# Side-chain substitutions in a minibinder against acylphosphatase

The target is an acylphosphatase from Gammaproteobacteria, a small enzyme that hydrolyzes acyl phosphates. The site consists of two helices, their neighboring loops and a strand residue near the C-terminus. The binder has 80 residues in three helices.

Target sequence: MIKHYRVTGRVQGVFFRGSTQVVARKLGLAGWVRNCEDGSVEALASGEQAALQNFERWLANGPEMAKVSDVNVQLLVPSDADFARLVEKLSRDFDIL

Starting binder: MTRRERRQLERAYRLLRRIARYEARQARRYRDDPVARELSEAIREAAERLAEEVRRYALRGERPPRRLRKELEDILDDFA

Structure prediction before any mutation:
């Protein structure tokens, strides 16, 4: 199961990507996280439903200095127009892009 | 290493220490949520390790290795 995330708020410059990597690895998730030019954080996570649910609960809060306003969650399927682009960097690990 | 790079290492150190202290508190509060407790402990441990590595390079005036810069990319832009 693969999910795509867009996290908005005060989420850059606060170790969000590093914390996300730690959490995802602890949960056994593969994927990536990156900062977007619009100030949001984008992530892709692949793994079991339960692990993804825990990941989402963590993303809603982030690290201490973050102020998360919204977490947009999309189940990503092969028919999605962006599928190939989003999974291009998917590895067996969880990477900061 | 430049003065700007050293200041960035010092800022990263303080941020990581603050994160570690916060996550230690959160882990103690999650007695009914073992997964949340585990995640807080994992972040605390990673932040403490990273803070110690950053302190070490800052005190020696040495450029951190690429691995460390990548893990802290959100807050170590000057070393790219």
């Amino acid at each position: 199961m693969i999910k795509h995330y867009r996290v908005t708020g005060r989420v850059q410059g606060v170790f969000f990507r590093g914390s996300t990597q730690v959490v995802a690895r602890k949960l056994g998730l593969a994927g990536w996280v990156r900062n977007c030019e619009d100030g949001s954080v984008e992530a892709l996570a692949s793994g079991e439903q339960a692990a993804l649910q825990n990941f989402e609960r963590w993303l809603a809060n982030g690290p201490e200095m973050a102020k998360v306003s919204d977490v947009n969650v999309q189940l990503l399927v092969p028919s999605d127009a962006d599928f190939a682009r989003l999974v291009e960097k998917l590895s067996r690990d969880f990477d900061i892009l | 290493m430049t003065r700007r790079e050293r200041r960035q290492l010092e800022r990263a150190y303080r941020l990581l220490r603050r994160i570690a202290r916060y996550e230690a508190r959160q882990a103690r509060r999650y007695r009914d949520d073992p997964v949340a407790r585990e995640l807080s402990e994992a972040i605390r441990e990673a932040a403490e390790r990273l803070a110690e590595e950053v302190r070490r390079y800052a005190l020696r005036g040495e450029r951190p290795p690429r691995r460390l810069r990548k893990e802290l990319e959100d807050i170590l832009d000057d070393f790219a």

Target residues are always labeled as such; all others belong to the binder. At the start, helix 1 meets target F15, E64 and M65. Helix 2 lies along target V22, V23, K26 and L27, also reaching target N54 and W58. On helix 3, D74 hydrogen-bonds to the backbone of target residues 13–16 and pairs with target R17.

All structures and outcomes here are computed, not measured in experiments. Each variant is built on and compared with the best design so far, called the template.

1. A42→E, I43→V and K70→R together are predicted to be strongly damaging. E42 forms a salt bridge with target K26, but the shorter V43 trades target V23 and W58 for target S19 and V22. R70 lacks the hydrogen bond that K70 makes to the backbone of target I96, and the binder shifts. The new charge pair evidently cannot offset the other changes.

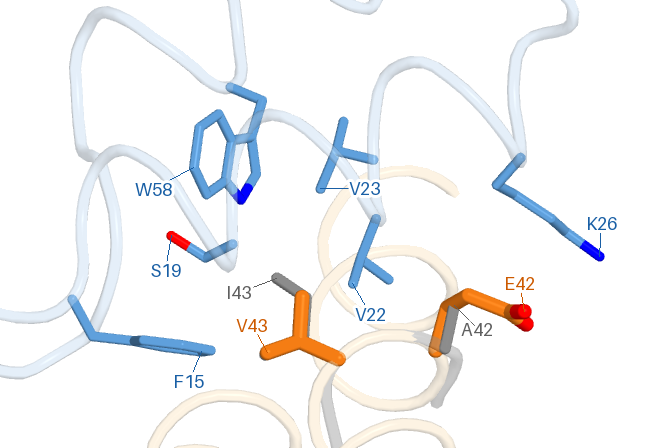
I43→V and A42→E near target V22, V23, K26 and W58, with old side chains in gray, new ones in orange and target residues in blue. Dashes in these pictures mark polar contacts in a single prediction; the text goes by what most predictions agree on, which may be fewer bonds.

2. With I43→V and D74→Y, the variant ranks far worse. V43 again loses target V23 and W58. Y74 only grazes target R17 and I96, giving up the aspartate's salt bridge and backbone hydrogen bonds, and the binder moves. A compact carboxylate can accept hydrogen bonds from several backbone NH groups at once, which a bulky, neutral tyrosine is unlikely to reproduce.

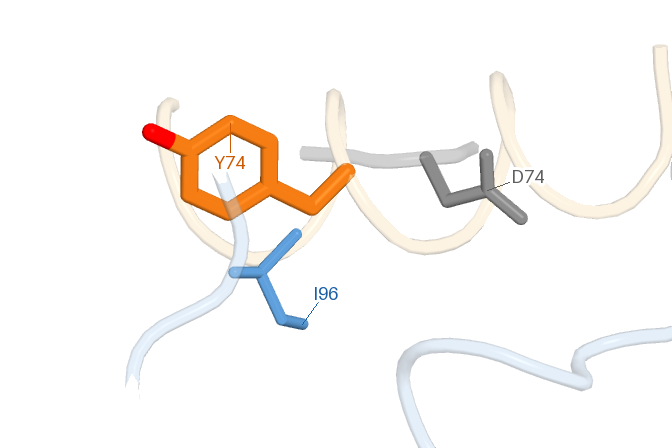
D74→Y near target I96, with the old binder overlaid on the new pose.

3. The pair V35→I and A46→G is predicted to impair binding. I35 keeps the contact with target N54, whereas G46 has no side chain to lay against target V22. K70 also loses its bond to target I96. Glycine both removes nonpolar surface and tends to weaken helices, making it the likelier cause.

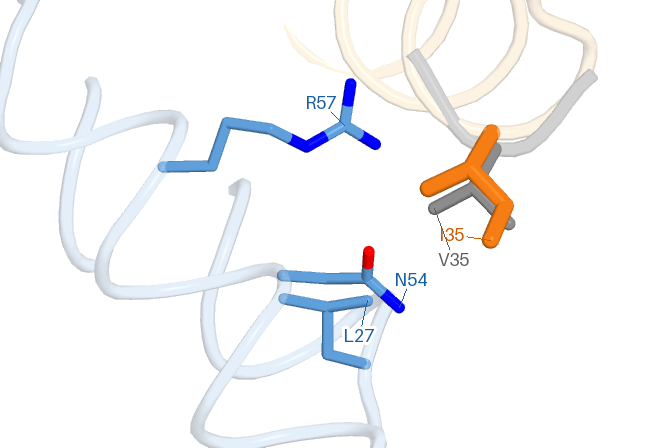
V35→I beside target L27, N54 and R57.

4. Combining L50→F and R60→L is predicted to be advantageous. F50 touches target F15 as the leucine did, now with an aromatic ring, while position 60 makes no lasting target contact in either form. The binder settles differently: D74 now rests against target I96, D77 engages target R17, and D78 holds the loop backbone around target F15. Ring-to-ring packing may help, although neither substitution is tested alone. Both are carried into the new template.

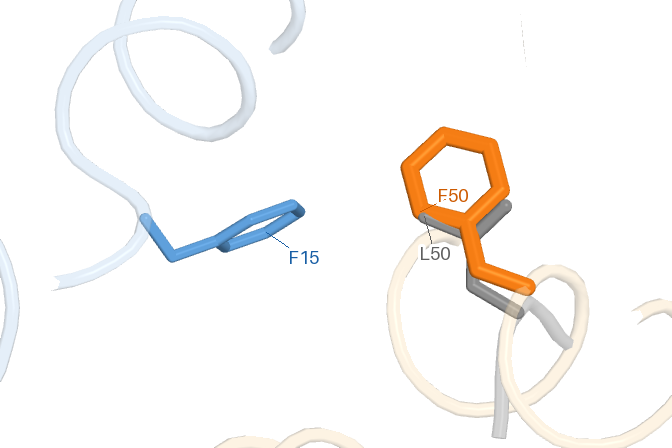
L50→F next to target F15.

5. A variant carrying R18→Y, L39→Q and D77→F comes out far behind in the prediction. Y18 replaces a salt bridge to target E64 with a neutral hydrogen bond. Q39 puts a polar amide against target V23 and W58 and loses the leucine's contacts with target K26 and L27. F77 gives up the pairing with target R17, and the binder is displaced. Each substitution plausibly weakens a good chemical match.

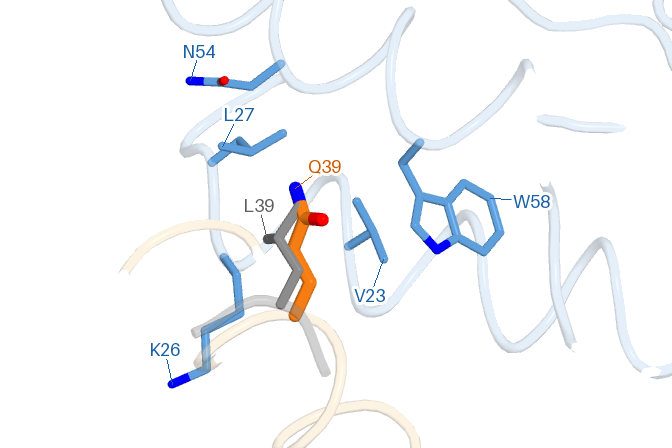
L39→Q among target V23, K26, L27, N54 and W58.

6. K70→M with D78→Y is predicted to destabilize the complex. Methionine cannot donate the lysine's hydrogen bond to target I96. Y78 lies against target M65, abandoning the aspartate's backbone bonds to target residues 14–18 and its salt bridge with target R17. D74 takes up backbone bonds to target V14 and F15, which may cushion the loss.

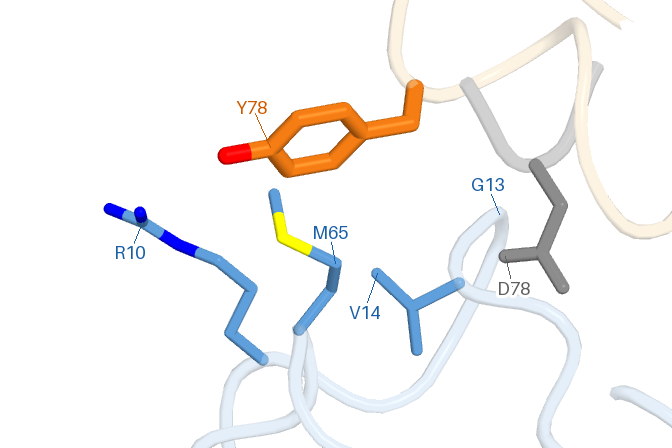
D78→Y with target R10, G13, V14 and M65, the old binder superimposed on the new pose.

7. E38→R and A46→V are predicted to be tolerated, with little change in rank. R38 scarcely reaches target K26, whose positive charge it shares, while V46 preserves the contact with target V22. Position 38 therefore seems permissive, and position 46 appears to have room for a slightly larger nonpolar group. Neither substitution is kept.

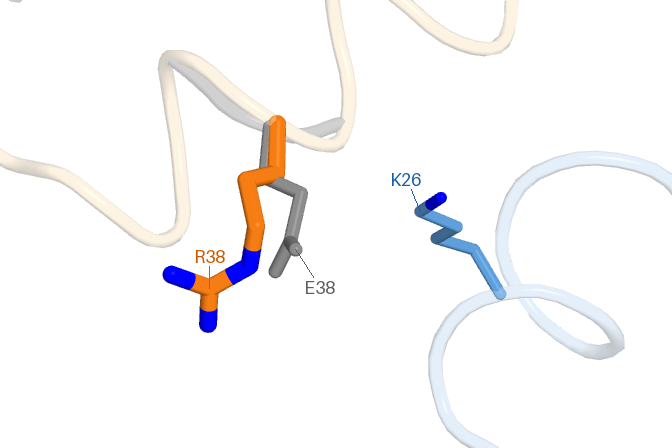
E38→R beside target K26.

8. The combination of A12→V, E23→Y and R29→E is predicted to improve binding. Positions 12 and 29 make no consistent target contact before or after. E23 makes none either, but Y23 hydrogen-bonds to the backbone of target E64, and the change removes a negative charge near that acidic residue. R18 and I19 lose touch with target M65. Tyrosine is the most visible explanation, though the other substitutions could act through the binder's fold. All three join the template.

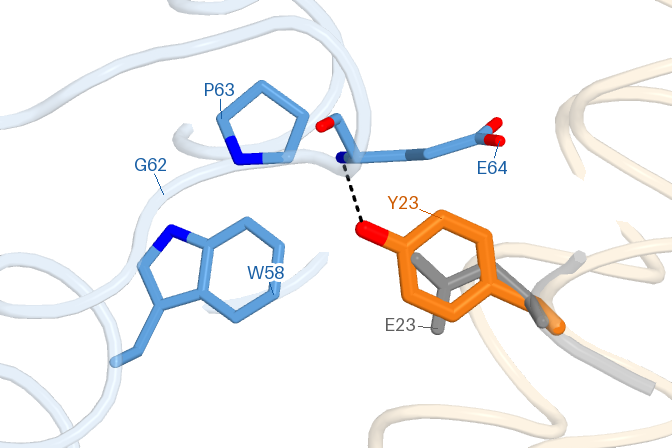
E23→Y near target W58, G62, P63 and E64.

9. Introducing L16→F, I19→K and E38→L makes the design rank much worse. F16 and K19 both still meet target F15, and K19 adds a salt bridge to target E64. L38 stays against target K26 but loses the salt bridge that E38 makes in this template. Meanwhile F50 parts from target F15, and K70 and D74 from target I96. Extra bulk and charge around target F15 probably disturb its nonpolar surroundings.

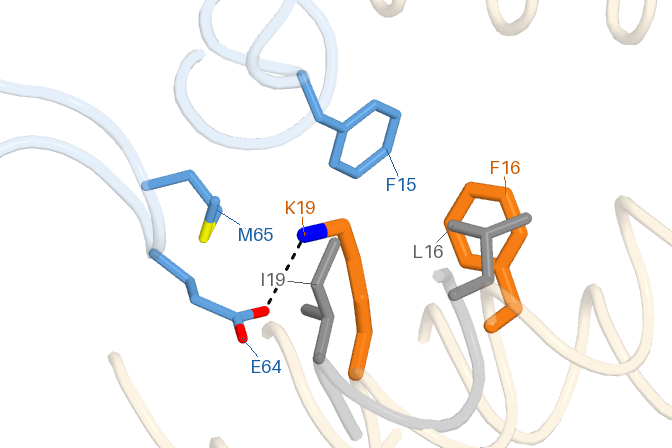
I19→K and L16→F near target F15, E64 and M65.

10. E38→D, A42→I and D74→E are predicted to impair binding severely. The shorter D38 hardly reaches target K26, while I42 touches both target K26 and V22. E74 makes only marginal contact with target I96, and K70 loses its bond there. Since weak contact at position 38 is tolerated in variant 7, bulk at 42 or extra length at 74 is more suspect.

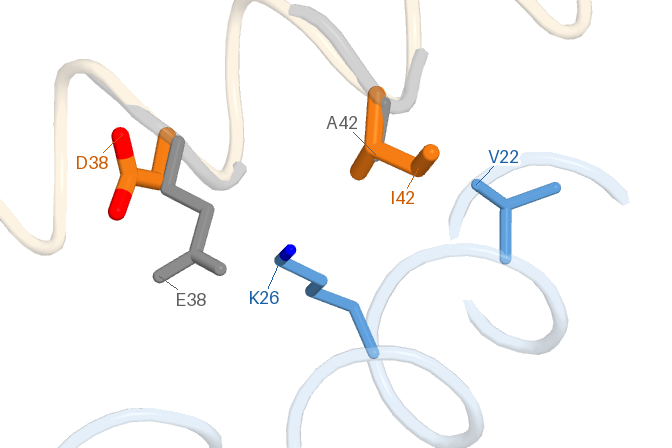
A42→I and E38→D beside target V22 and K26.

11. The set I43→V, K70→R and D77→E comes out behind in the prediction. This time R70 retains the bond to target I96. V43 only brushes target S19, V22 and V23, losing target W58. E77 keeps a backbone hydrogen bond to target R17 but not the salt bridge, and D78 loses its bond to target F16. Even conservative substitutions seem costly where side-chain length matters.

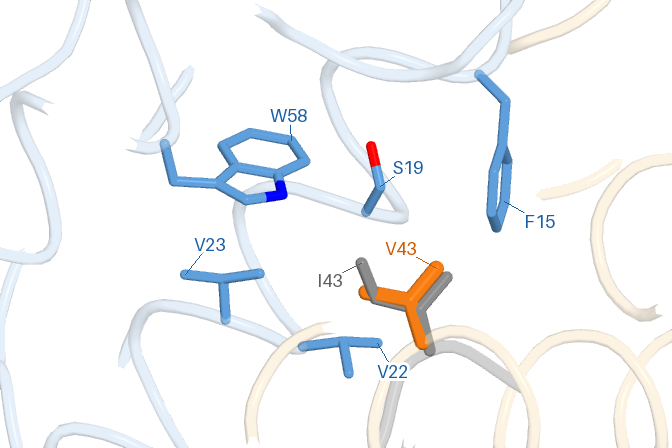
I43→V facing target S19, V22, V23 and W58.

12. Together, I19→V, A42→W and A46→W are predicted to destabilize the complex greatly. V19 still touches target F15, W42 meets target K26, and W46 spans target F15 and V22. However, L16 loses target F15, Y23 its bond to target E64, and I43 its contact with target W58. Large rings in place of alanines probably hold the neighboring side chains away from the target.

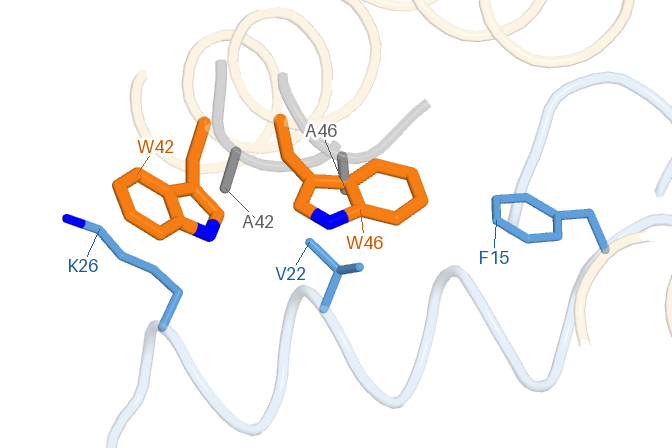
A42→W and A46→W near target F15, V22 and K26.

13. E38→M plus A80→L ranks about level with the template. M38 lies against target K26 without the salt bridge, and the terminal L80 only skims target G13, as the alanine does. The E38 charge pair thus appears dispensable, perhaps because it is exposed to water. The template is unchanged.

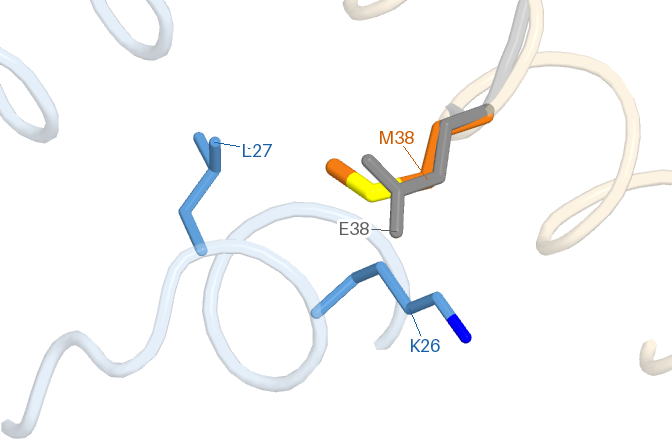
E38→M beside target K26 and L27.

14. Y22→N and V35→L are predicted to be highly damaging. L35 maintains contact with target N54, but the small N22 cannot cover target E64 as the ring does. Helix 1 contacts rearrange: L16 loses target F15, R18 loses its salt bridge to target E64, and Y23 turns to target S19 and P63. Y22 may brace this edge of the interface, though a cost from L35 cannot be excluded.

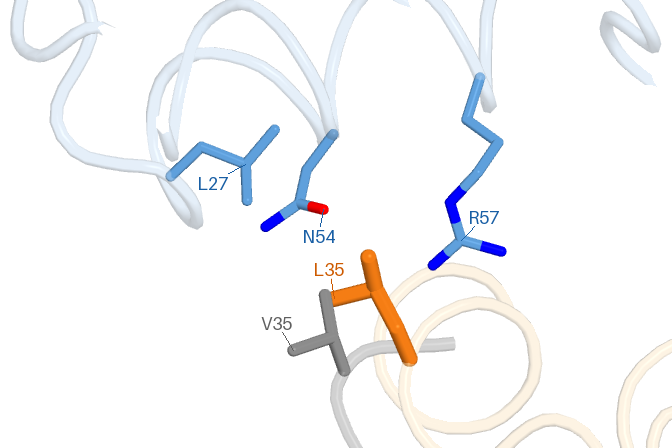
V35→L beside target L27, N54 and R57.

15. With I19→R, Y23→E and F50→L, the design falls far behind in the prediction. R19 gains hydrogen bonds to target V14 and S19 and a salt bridge to target E64. The reversions at 23 and 50 remove the bond to the backbone of target E64 and a contact with target F15, and L16 also leaves that ring. As in variant 9, new polar contacts at position 19 coincide with poorer packing around target F15.

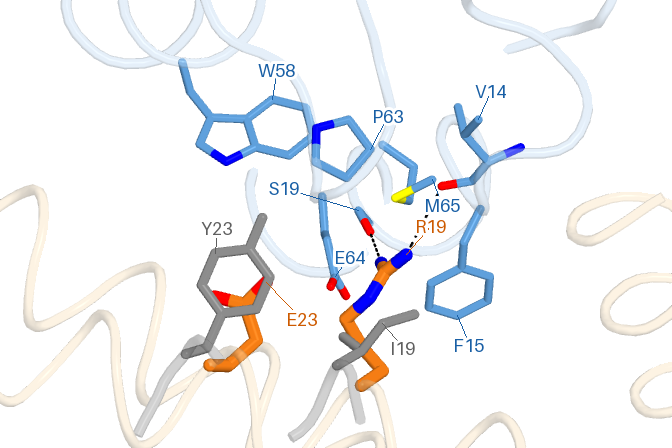
I19→R and Y23→E near target V14, F15, S19 and E64.

16. The substitutions D33→Q, A36→W and D78→W are predicted to weaken binding sharply. Q33 loses the salt bridge to target R57, while W36 gains contact with target R57 and W58. W78 lies against the loop and keeps a backbone bond to target F15, but lacks the aspartate's other hydrogen bonds and its pairing with target R17. As in variant 6, an aromatic ring seems a poor replacement for this carboxylate.

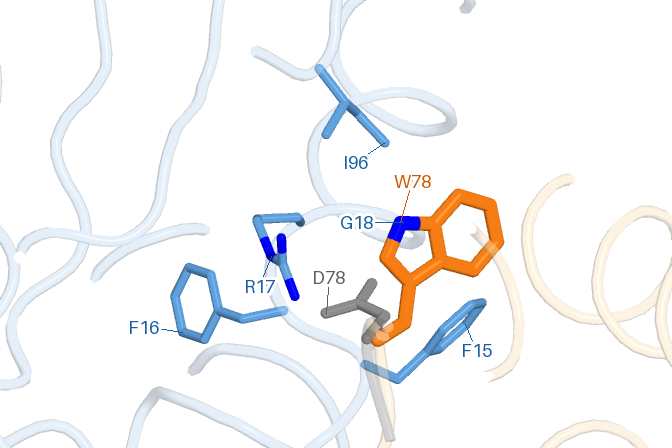
D78→W among target F15, F16, R17, G18 and I96.

17. A variant with D33→W, A42→Q and D74→K ranks far worse. W33 exchanges the salt bridge to target R57 for contacts with target N54, R57 and W58, including a hydrogen bond to the asparagine. Q42 stays against target K26, but K74 leaves target I96 and may be repelled by target R17. L16, Y23 and L39 also lose contacts, suggesting that local gains come at the expense of the wider fit.

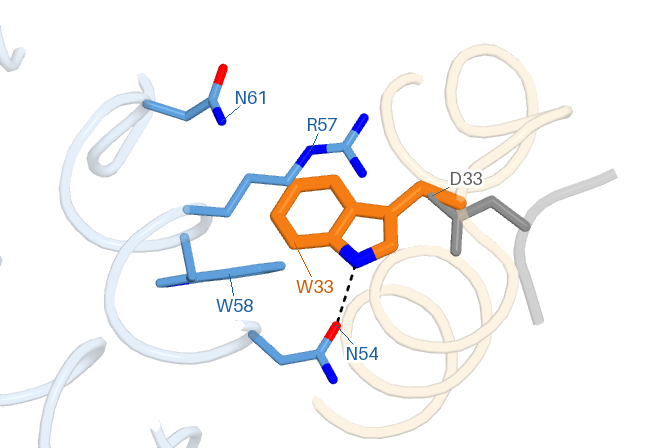
D33→W near target N54, R57, W58 and N61.

The best design is variant 8, carrying A12→V, E23→Y, R29→E, L50→F and R60→L. It ranks far better than the starting binder, and its interface is predicted with confidence.

Final binder: MTRRERRQLERVYRLLRRIARYYARQAREYRDDPVARELSEAIREAAERFAEEVRRYALLGERPPRRLRKELEDILDDFA

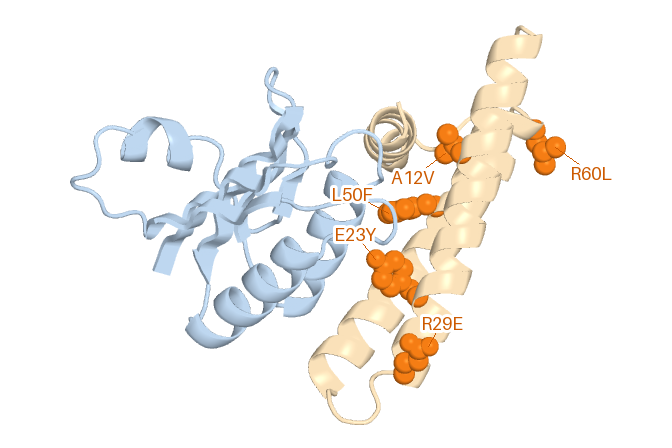
The final complex, with the target in pale blue, the binder in pale orange and the side chains that differ from the start as orange spheres.

Because substitutions come in groups, the preferences at individual positions are inferences. The predictions favor a nonpolar cluster around target F15, made of L16, I19, F50 and F79. They also favor a short carboxylate at 78 to hold the loop backbone, with both D77 and D78 pairing with target R17. Nearby, K70 supplies a hydrogen bond to target I96, and D74 rests against it. Target E64 is best met by R18 and tyrosines at 22 and 23.

Along the target's helices, the predictions favor L39 and I43 against target V23 and its neighbors, alanine at 42, alanine or valine at 46, and V35 and D33 facing target N54 and R57. Position 38 appears the most forgiving. The changes to avoid are charge at 19, bulk at 42, glycine or tryptophan at 46, shortening I43, and replacing the helix 3 aspartates. A new salt bridge or a larger ring is not predicted to pay when it comes with the loss of these existing contacts.